The target is the exodeoxyribonuclease 7 small subunit from a Marinimicrobia bacterium.

Target sequence: MKTQNKELNIELSFDRLESIVAKMESGDANLEQSLIWFEEGMELIKECQARLKKAEQKVERLIDESKNHNNGEGLDL

Starting binder: EEGEPLPGETEEEYRLRLLRRALRIIRRSRRRTEDLPIRLVKAFARNASGEPELVRKATERLEAFLAEAKRSREASAQ

Predicted structure:
């Protein structure tokens, strides 16, 4: 059994979301396909937002623990 | 590959720089997903404009989603 990259899983979810939205906005989907994709998109958005919120909270906590008296230098993207 | 500490940078400073970068990426990603539910409902409503009952179901799904997201936000923010 092989562990998948968790970063790749999130990127795949975003790629799928962007694809679903683009296809529905372009009018390529018929009605049945649009309903199916809508349900999938809403579930993916819910999962992505929940995972991103948890990740944000975790990183913020780690920054507070690590940011004793350090001063920030220039920021990179 | 992941980058290395800068000259004179402690391991703690290096970790903080990586954490700050990760936080910026996460926050940017969250902002990009904030209007996706609304965009999905709008696109669906256009595709299903002749089916008002289906549009109603999609709107109810959106309202349920927003209500659940609000509860999750309040639990985190306190």
């Amino acid at each position: 059994m092989k562990t998948q990259n968790k970063e790749l899983n999130i990127e795949l979810s975003f790629d799928r979301l962007e694809s679903i939205v683009a296809k529905m906005e372009s009018g390529d989907a018929n009605l049945e396909q649009s309903l199916i994709w809508f349900e999938e998109g809403m579930e993916l958005i819910k999962e992505c937002q929940a995972r991103l919120k948890k990740a944000e909270q975790k990183v913020e906590r780690l920054i507070d623990e690590s940011k004793n008296h350090n001063n920030g230098e220039g920021l990179d993207l | 590959e992941e980058g290395e500490p800068l000259p004179g940078e402690t391991e703690e400073e290096y970790r903080l720089r990586l954490l700050r970068r990760a936080l910026r990426i996460i926050r940017r990603s969250r902002r990009r997903t904030e209007d996706l539910p609304i965009r999905l409902v709008k696109a669906f409503a256009r595709n299903a404009s002749g089916e008002p009952e289906l549009v109603r179901k999609a709107t109810e799904r959106l309202e349920a989603f927003l209500a659940e997201a609000k509860r999750s936000r309040e639990a985190s923010a306190q």

Every structure and every effect on binding described here is computed, not measured.

What does Leu23Ile/Ala58Val do to the starting binder, our first parent? Leu23, in the binder's first helix, lies against target Glu56, Val59, Glu60 and Ile63. Ala58, in the second helix, touches target Phe38.

Result: Predicted binding is essentially unchanged, and the parent stays. Both new side chains keep the same partners, suggesting that these sites tolerate modest changes in hydrophobic shape.

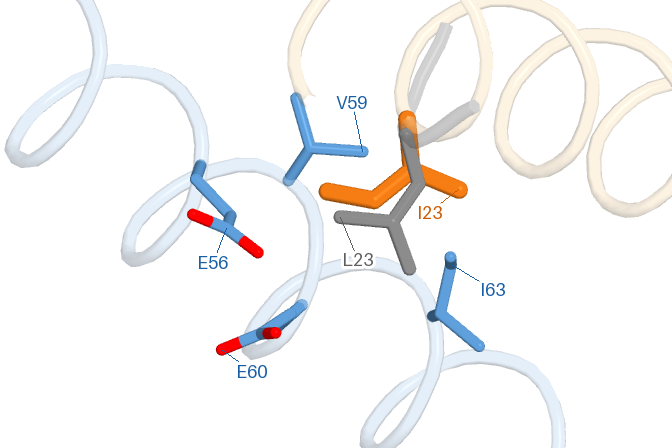
Leu23Ile, with the old side chain gray, the new one orange, and target Glu56, Val59, Glu60 and Ile63 blue. The close-ups each come from a single predicted structure, whose polar contacts are dashed; the text counts only contacts that most of the models share.

How does Ile26Trp/Arg30Leu fare? In the first helix, Ile26 contacts target Leu52, Ala55, Glu56 and Val59, while Arg30 touches target Leu52 and Lys53 and forms a salt bridge with Glu56.

Result: This candidate outperforms in silico and becomes the parent. The binder shifts, with Trp26 touching target Ala55 and hydrogen-bonding to Glu56, and Leu30 resting on target Leu52. Leucine may suit that hydrophobic neighbor better than arginine does, though either mutation could be responsible.

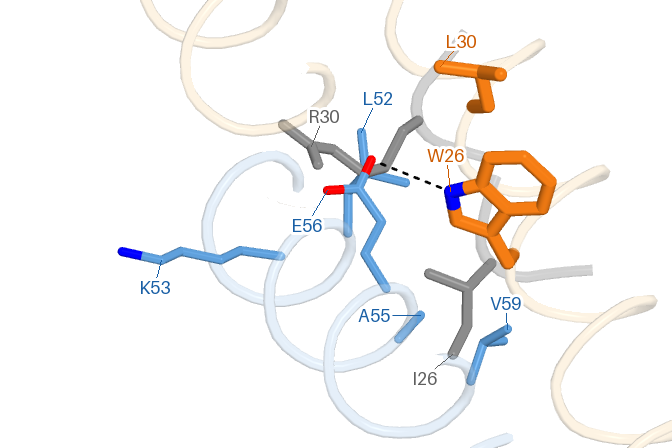
Ile26Trp/Arg30Leu beside target Leu52, Lys53, Ala55, Glu56 and Val59.

What happens with Glu2Arg/Phe44Val/Leu54Phe? Glu2, in the binder's opening loop, grazes target Lys58. Phe44, in the first helix, sits among target Met24, Ser34, Leu35 and Phe38, and Leu54, in the second, also meets Leu35.

Result: The predicted effect is strongly negative. No reliable bound arrangement emerges, so there are no new contacts to inspect. One plausible cause is that valine is too small to fill the space left by the Phe44 ring.

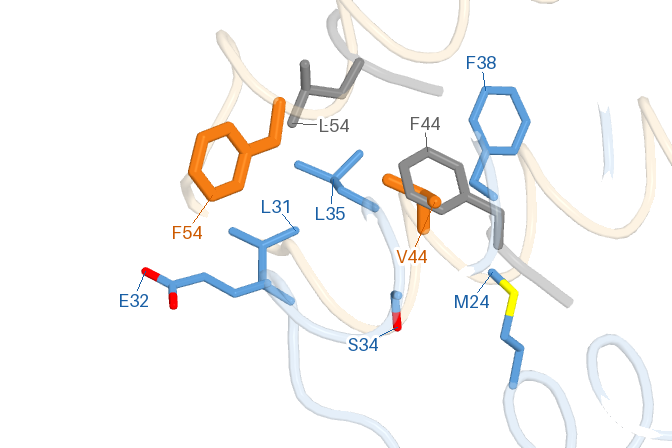
Phe44Val/Leu54Phe with target Met24, Leu31, Ser34, Leu35 and Phe38.

And Arg39Pro/Leu54Phe? Arg39, in the first helix, forms salt bridges with target Glu18 and Glu25 and leans on Val21. Leu54 touches target Leu35.

Result: Binding is predicted to weaken sharply, and the binder cannot be placed with confidence. Proline lacks a backbone amide hydrogen and may disrupt the helix, but Leu54Phe, shared with the previous candidate, could also contribute.

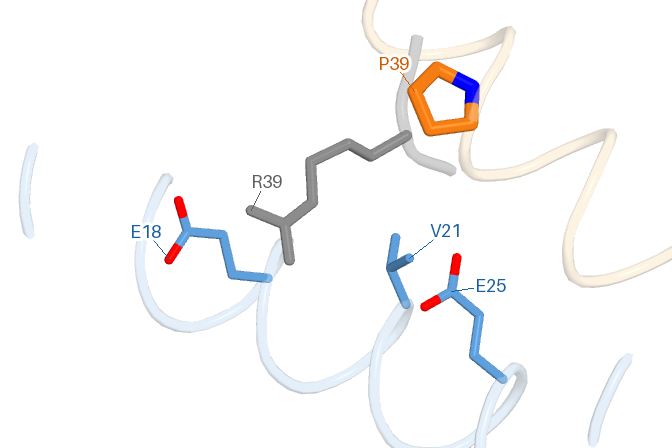
Arg39Pro near target Glu18, Val21 and Glu25.

What comes of Leu23His/Leu36Asp/Arg73His? In the parent's first helix, Leu23 meets target Val59 and Leu77, and Leu36 meets target Leu17 and Glu18. Arg73, in the second helix, rests against target Glu56.

Result: The candidate underperforms badly in silico, with no dependable model of the complex. Asp36 is a reasonable suspect, since it would put a negative charge beside the target's oily Leu17 and acidic Glu18.

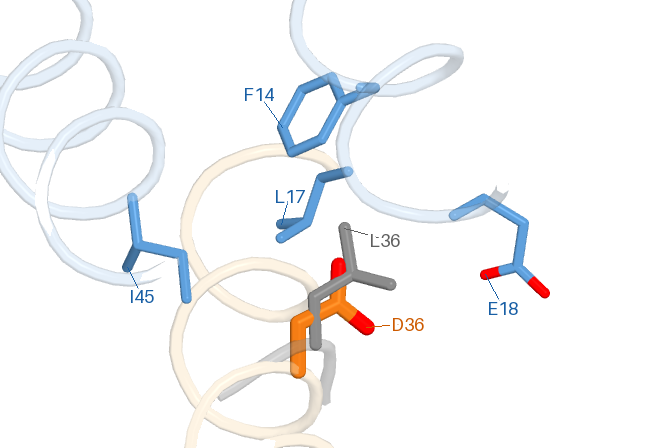
Leu36Asp among target Phe14, Leu17, Glu18 and Ile45.

How does Ser29Met/Ser76Lys compare with the parent? Ser29, in the first helix, touches target Phe14. Ser76, near the end of the second, only brushes target Glu56 and Glu60.

Result: The predicted effect is negative. Met29 still meets target Phe14, but the binder shifts and Lys76 lies close to target Lys53. Repulsion between the lysines, or the extra bulk of methionine, may account for the loss.

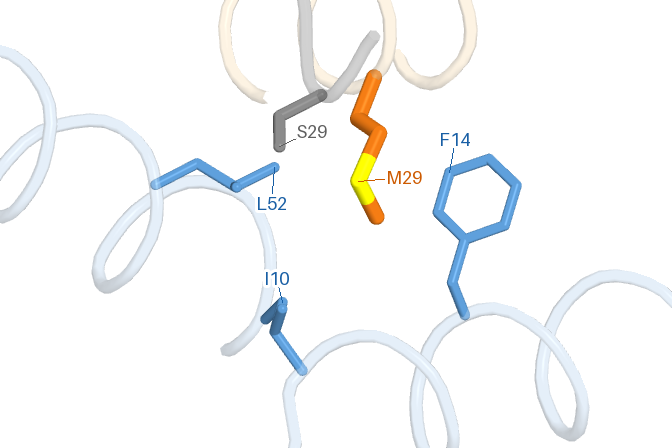
Ser29Met with target Ile10, Phe14 and Leu52.

What about Arg46Tyr/Ala48Leu? Both positions lie late in the first helix, where Arg46 has only glancing contact with target Glu25, and Ala48 with target Leu31.

Result: The pair is predicted to weaken binding greatly, and the binder's placement becomes uncertain. The parent's sparse contacts here do not explain so large a drop.

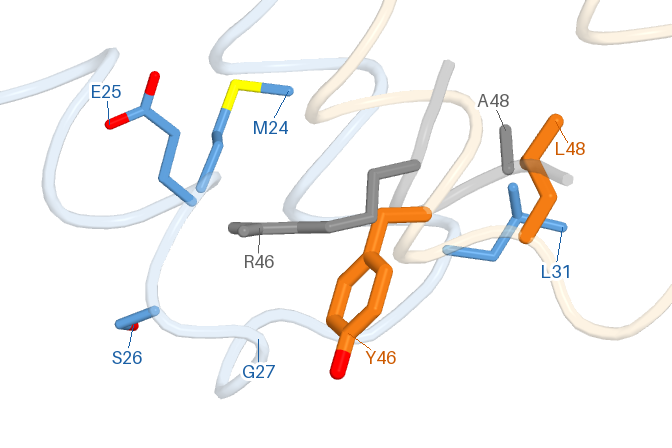
Arg46Tyr/Ala48Leu near target Met24, Glu25, Ser26, Gly27 and Leu31.

What does Glu1Ser/Ala69Leu change? Glu1, at the binder's N-terminus, forms a salt bridge with target Lys58, and Ala69, in the second helix, contacts target Gln49.

Result: The predicted effect is positive, making this the new parent. Ser1 has no stable partner and Leu69 only skims target Gln49 and Leu52, so the local contacts offer little explanation. Elsewhere, binder Leu40 picks up target Met42, which may improve hydrophobic packing.

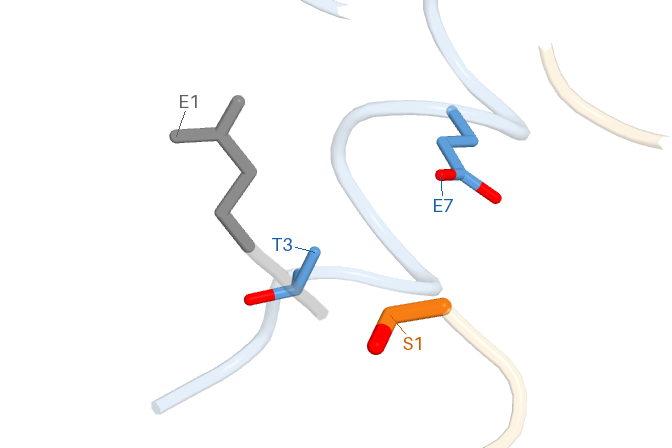
Glu1Ser with target Thr3 and Glu7, the old binder overlaid on the new pose.

How does the interface respond to Pro37Trp/Phe44Trp? Both sit in the first helix, Pro37 against target Ile45 and Phe44 among target Met24, Ser34, Leu35 and Phe38.

Result: In silico, it underperforms by a wide margin. Trp44 keeps the same neighbors and Trp37 adds target Met42, but the binder moves and its Arg28 and Arg32 lose salt bridges to target Glu11 and Asp15, respectively. The two large rings may be more than this surface can accommodate.

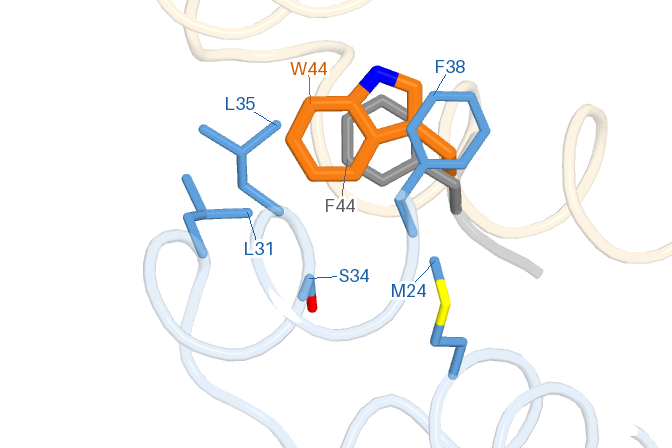
Phe44Trp among target Met24, Leu31, Ser34, Leu35 and Phe38.

What is the effect of Arg32Phe/Pro37Tyr/Ala58Val? Arg32, in the first helix, pairs with target Glu11, Asp15 and Glu18, and both touches Phe14 and hydrogen-bonds to its backbone. Pro37 contacts target Ile45, and Ala58 target Phe38.

Result: These mutations are predicted to weaken binding. Phe32 lies against target Phe14 and Glu18 but cannot form salt bridges, Tyr37 reaches target Met42 and Ile45, and Val58 keeps target Phe38. Since Ala58Val appeared in a neutral candidate, the lost charge or the bulk at position 37 seems the likelier cause.

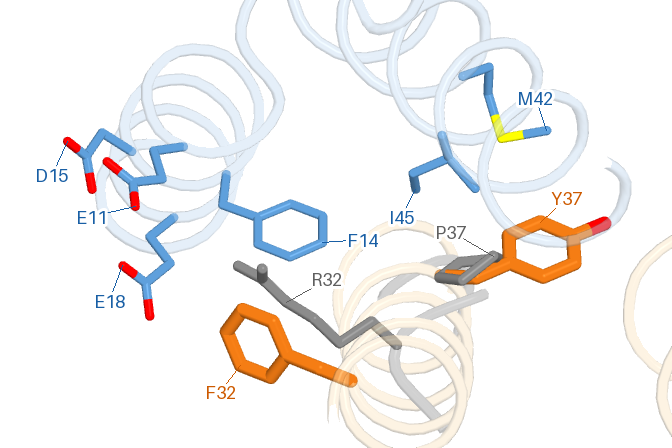
Arg32Phe/Pro37Tyr with target Glu11, Phe14, Asp15, Glu18, Met42 and Ile45.

Where does Arg15Glu/Arg32Lys land? Arg15, early in the first helix, touches and hydrogen-bonds to target His69. Arg32 engages the target's acidic cluster of Glu11, Asp15 and Glu18.

Result: The predicted effect is large and negative. Glu15 preserves the contacts with target His69, while Lys32 touches target Phe14 and bridges only to Glu18. Lysine may be a poor substitute for arginine's broad guanidinium group, although the charge reversal at binder position 15 could matter too.

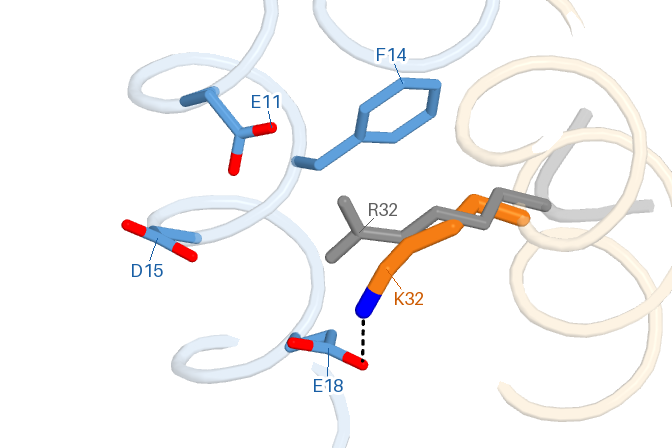
Arg32Lys facing target Glu11, Phe14, Asp15 and Glu18.

What follows from Leu18Met/Arg39Val? Binder Leu18, in the first helix, lightly touches target Leu62. Arg39 spans target Glu18, Val21 and Glu25.

Result: This candidate heavily underperforms the parent in silico. The binder shifts, Met18 finds no lasting contact, and Val39 keeps only target Val21. The lost salt bridges need not be the cause: valine branches close to the backbone and may sit poorly in this helix.

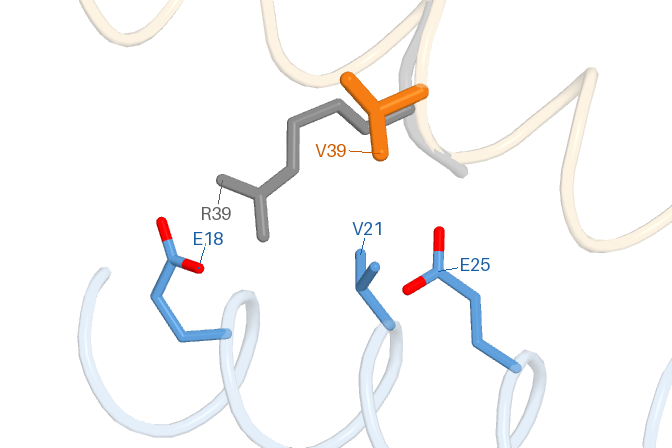
Arg39Val beside target Glu18, Val21 and Glu25.

How does Ile25Tyr/Pro37Trp/Leu54Phe do? Ile25, in the first helix, grazes target Ala55, while Pro37 meets target Ile45 and Leu54 meets target Leu35.

Result: Binding is predicted to weaken. Tyr25 has no consistent partner, though Trp37 adds target Met42 and Phe54 adds target Leu31. Salt bridges to target Glu11 and Asp15 disappear. Every candidate with a large ring at position 37 or 54 has lost ground, which hints at crowding, but neither change is tested alone.

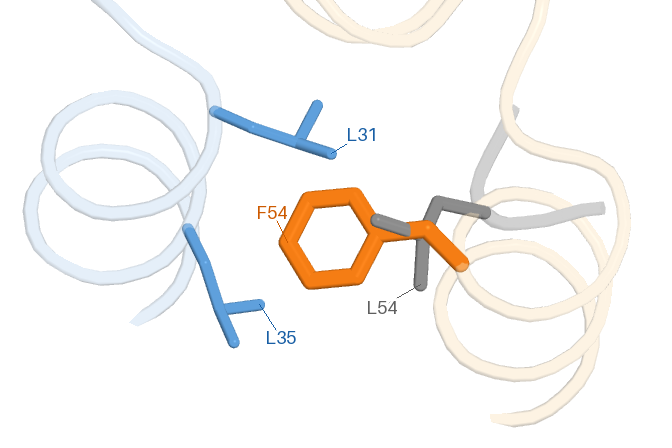
Leu54Phe next to target Leu31 and Leu35.

What happens with Trp26Ile/Pro37Ala/Leu69Ala, which returns positions 26 and 69 to their starting residues? Trp26 rests on target Ala55 and Glu56, Pro37 touches target Ile45, and Leu69 skims target Gln49 and Leu52.

Result: The combination is predicted to strengthen binding and becomes the parent. Ile26 regains target Leu52, Ala37 keeps target Ile45, and Ala69 brushes target Gln49. Binder Leu16 and Leu19 gain contacts on the target's Val59, Leu62 and Ile63 patch. Alanine probably suits the helix better than proline while staying small. The salt bridges to target Glu11 and Asp15 vanish here too, so they appear dispensable.

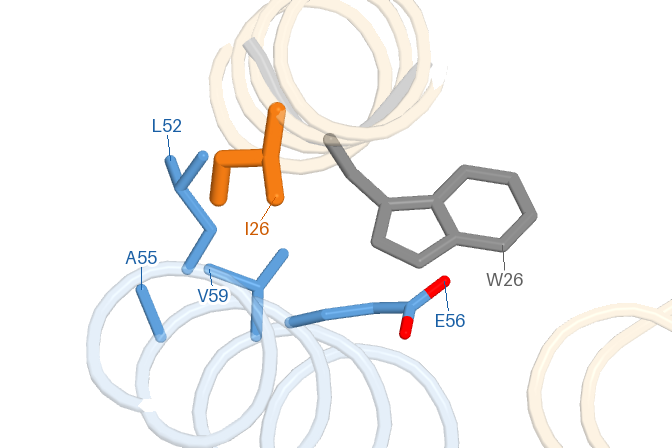
Trp26Ile against target Leu52, Ala55, Glu56 and Val59.

What does Val41Ala/Arg61Glu do? Val41, in the first helix, contacts target Phe38. Arg61, in the second, lies on target Phe38 and Met42 and pairs with Glu39.

Result: The predicted effect is neutral, so the parent is kept. Ala41 hardly reaches target Phe38, while Glu61 keeps target Met42 and forms a salt bridge with Lys46. The new charge pair may make up for the old one.

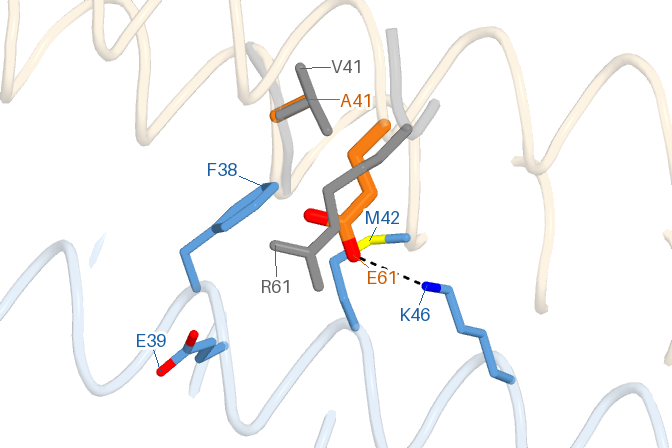
Val41Ala/Arg61Glu with target Phe38, Glu39, Met42 and Lys46.

How about Leu19Glu/Arg39Leu? Leu19, in the first helix, covers target Val59, Leu62 and Ile63. Arg39 still bridges target Glu18 and Glu25 and touches Val21.

Result: The candidate roughly ties in silico and is not carried forward. Glu19 retains target Leu62 and Ile63 and hydrogen-bonds to Ser66. Leu39 touches only target Val21, as valine did. Leucine's greater preference for helices may explain the different outcome, though the parent and the accompanying mutation also differ.

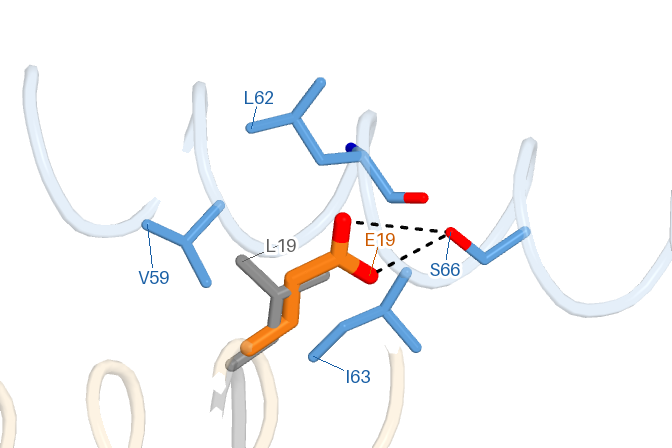
Leu19Glu near target Val59, Leu62, Ile63 and Ser66.

What comes of Arg27Asn/Ala48Val? Arg27, in the first helix, forms salt bridges with target Glu56 and Glu60, and Ala48 just reaches target Leu31.

Result: Predicted binding holds about level, and the parent remains. Asn27 only brushes target Glu56, while Val48 settles against target Leu31 and binder Glu51 loses that contact. Either the salt bridges contribute little or the new packing may offset their loss.

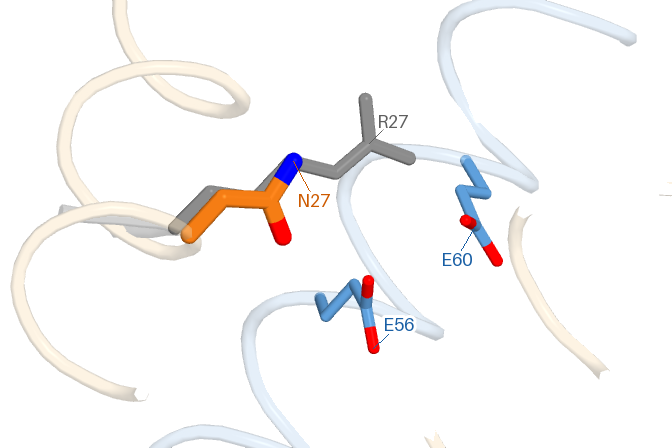
Arg27Asn opposite target Glu56 and Glu60.

The best design overall is the Trp26Ile/Pro37Ala/Leu69Ala candidate. It differs from the starting binder only by Glu1Ser/Arg30Leu/Pro37Ala, yet far outperforms it in silico.

Final binder: SEGEPLPGETEEEYRLRLLRRALRIIRRSLRRTEDLAIRLVKAFARNASGEPELVRKATERLEAFLAEAKRSREASAQ

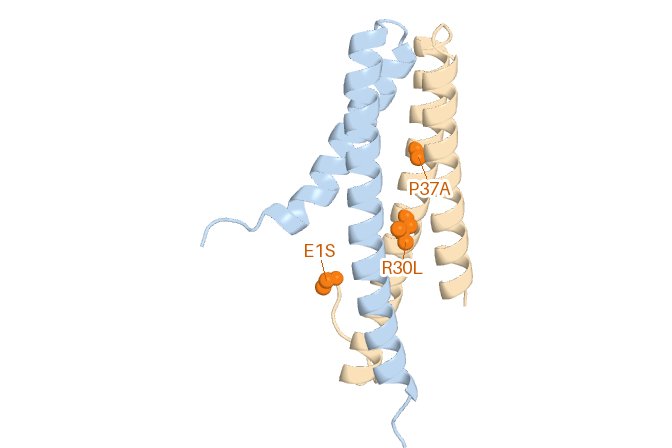
The final complex, with the target pale blue, the binder pale orange, and side chains that differ from the start as orange spheres.

For this target, the predictions favor a long, regular helix with a hydrophobic face. Binder Leu36, Leu40 and Phe44 cover the target surface formed by Leu17, Val21, Met24, Leu35, Phe38 and Met42, supported by Leu54 and Ala58 from the second binder helix. Binder Leu23, Ile26 and Leu30 extend that face with aliphatic side chains along target Leu52, Val59 and Ile63. The favored binder also has a small alanine at 37 against target Ile45, arginine at 32 beside target Phe14 and Glu18, and a helix-friendly residue such as arginine or leucine at 39. Charges at binder positions 19, 27 and 61 look more negotiable.

Because the mutations come in groups, the warnings are inferences. The predictions disfavor large rings at binder positions 37 and 54, valine or tryptophan at 44, proline or valine at 39, aspartate at 36, added bulk at 46 and 48 together, and a positive charge next to target Lys53.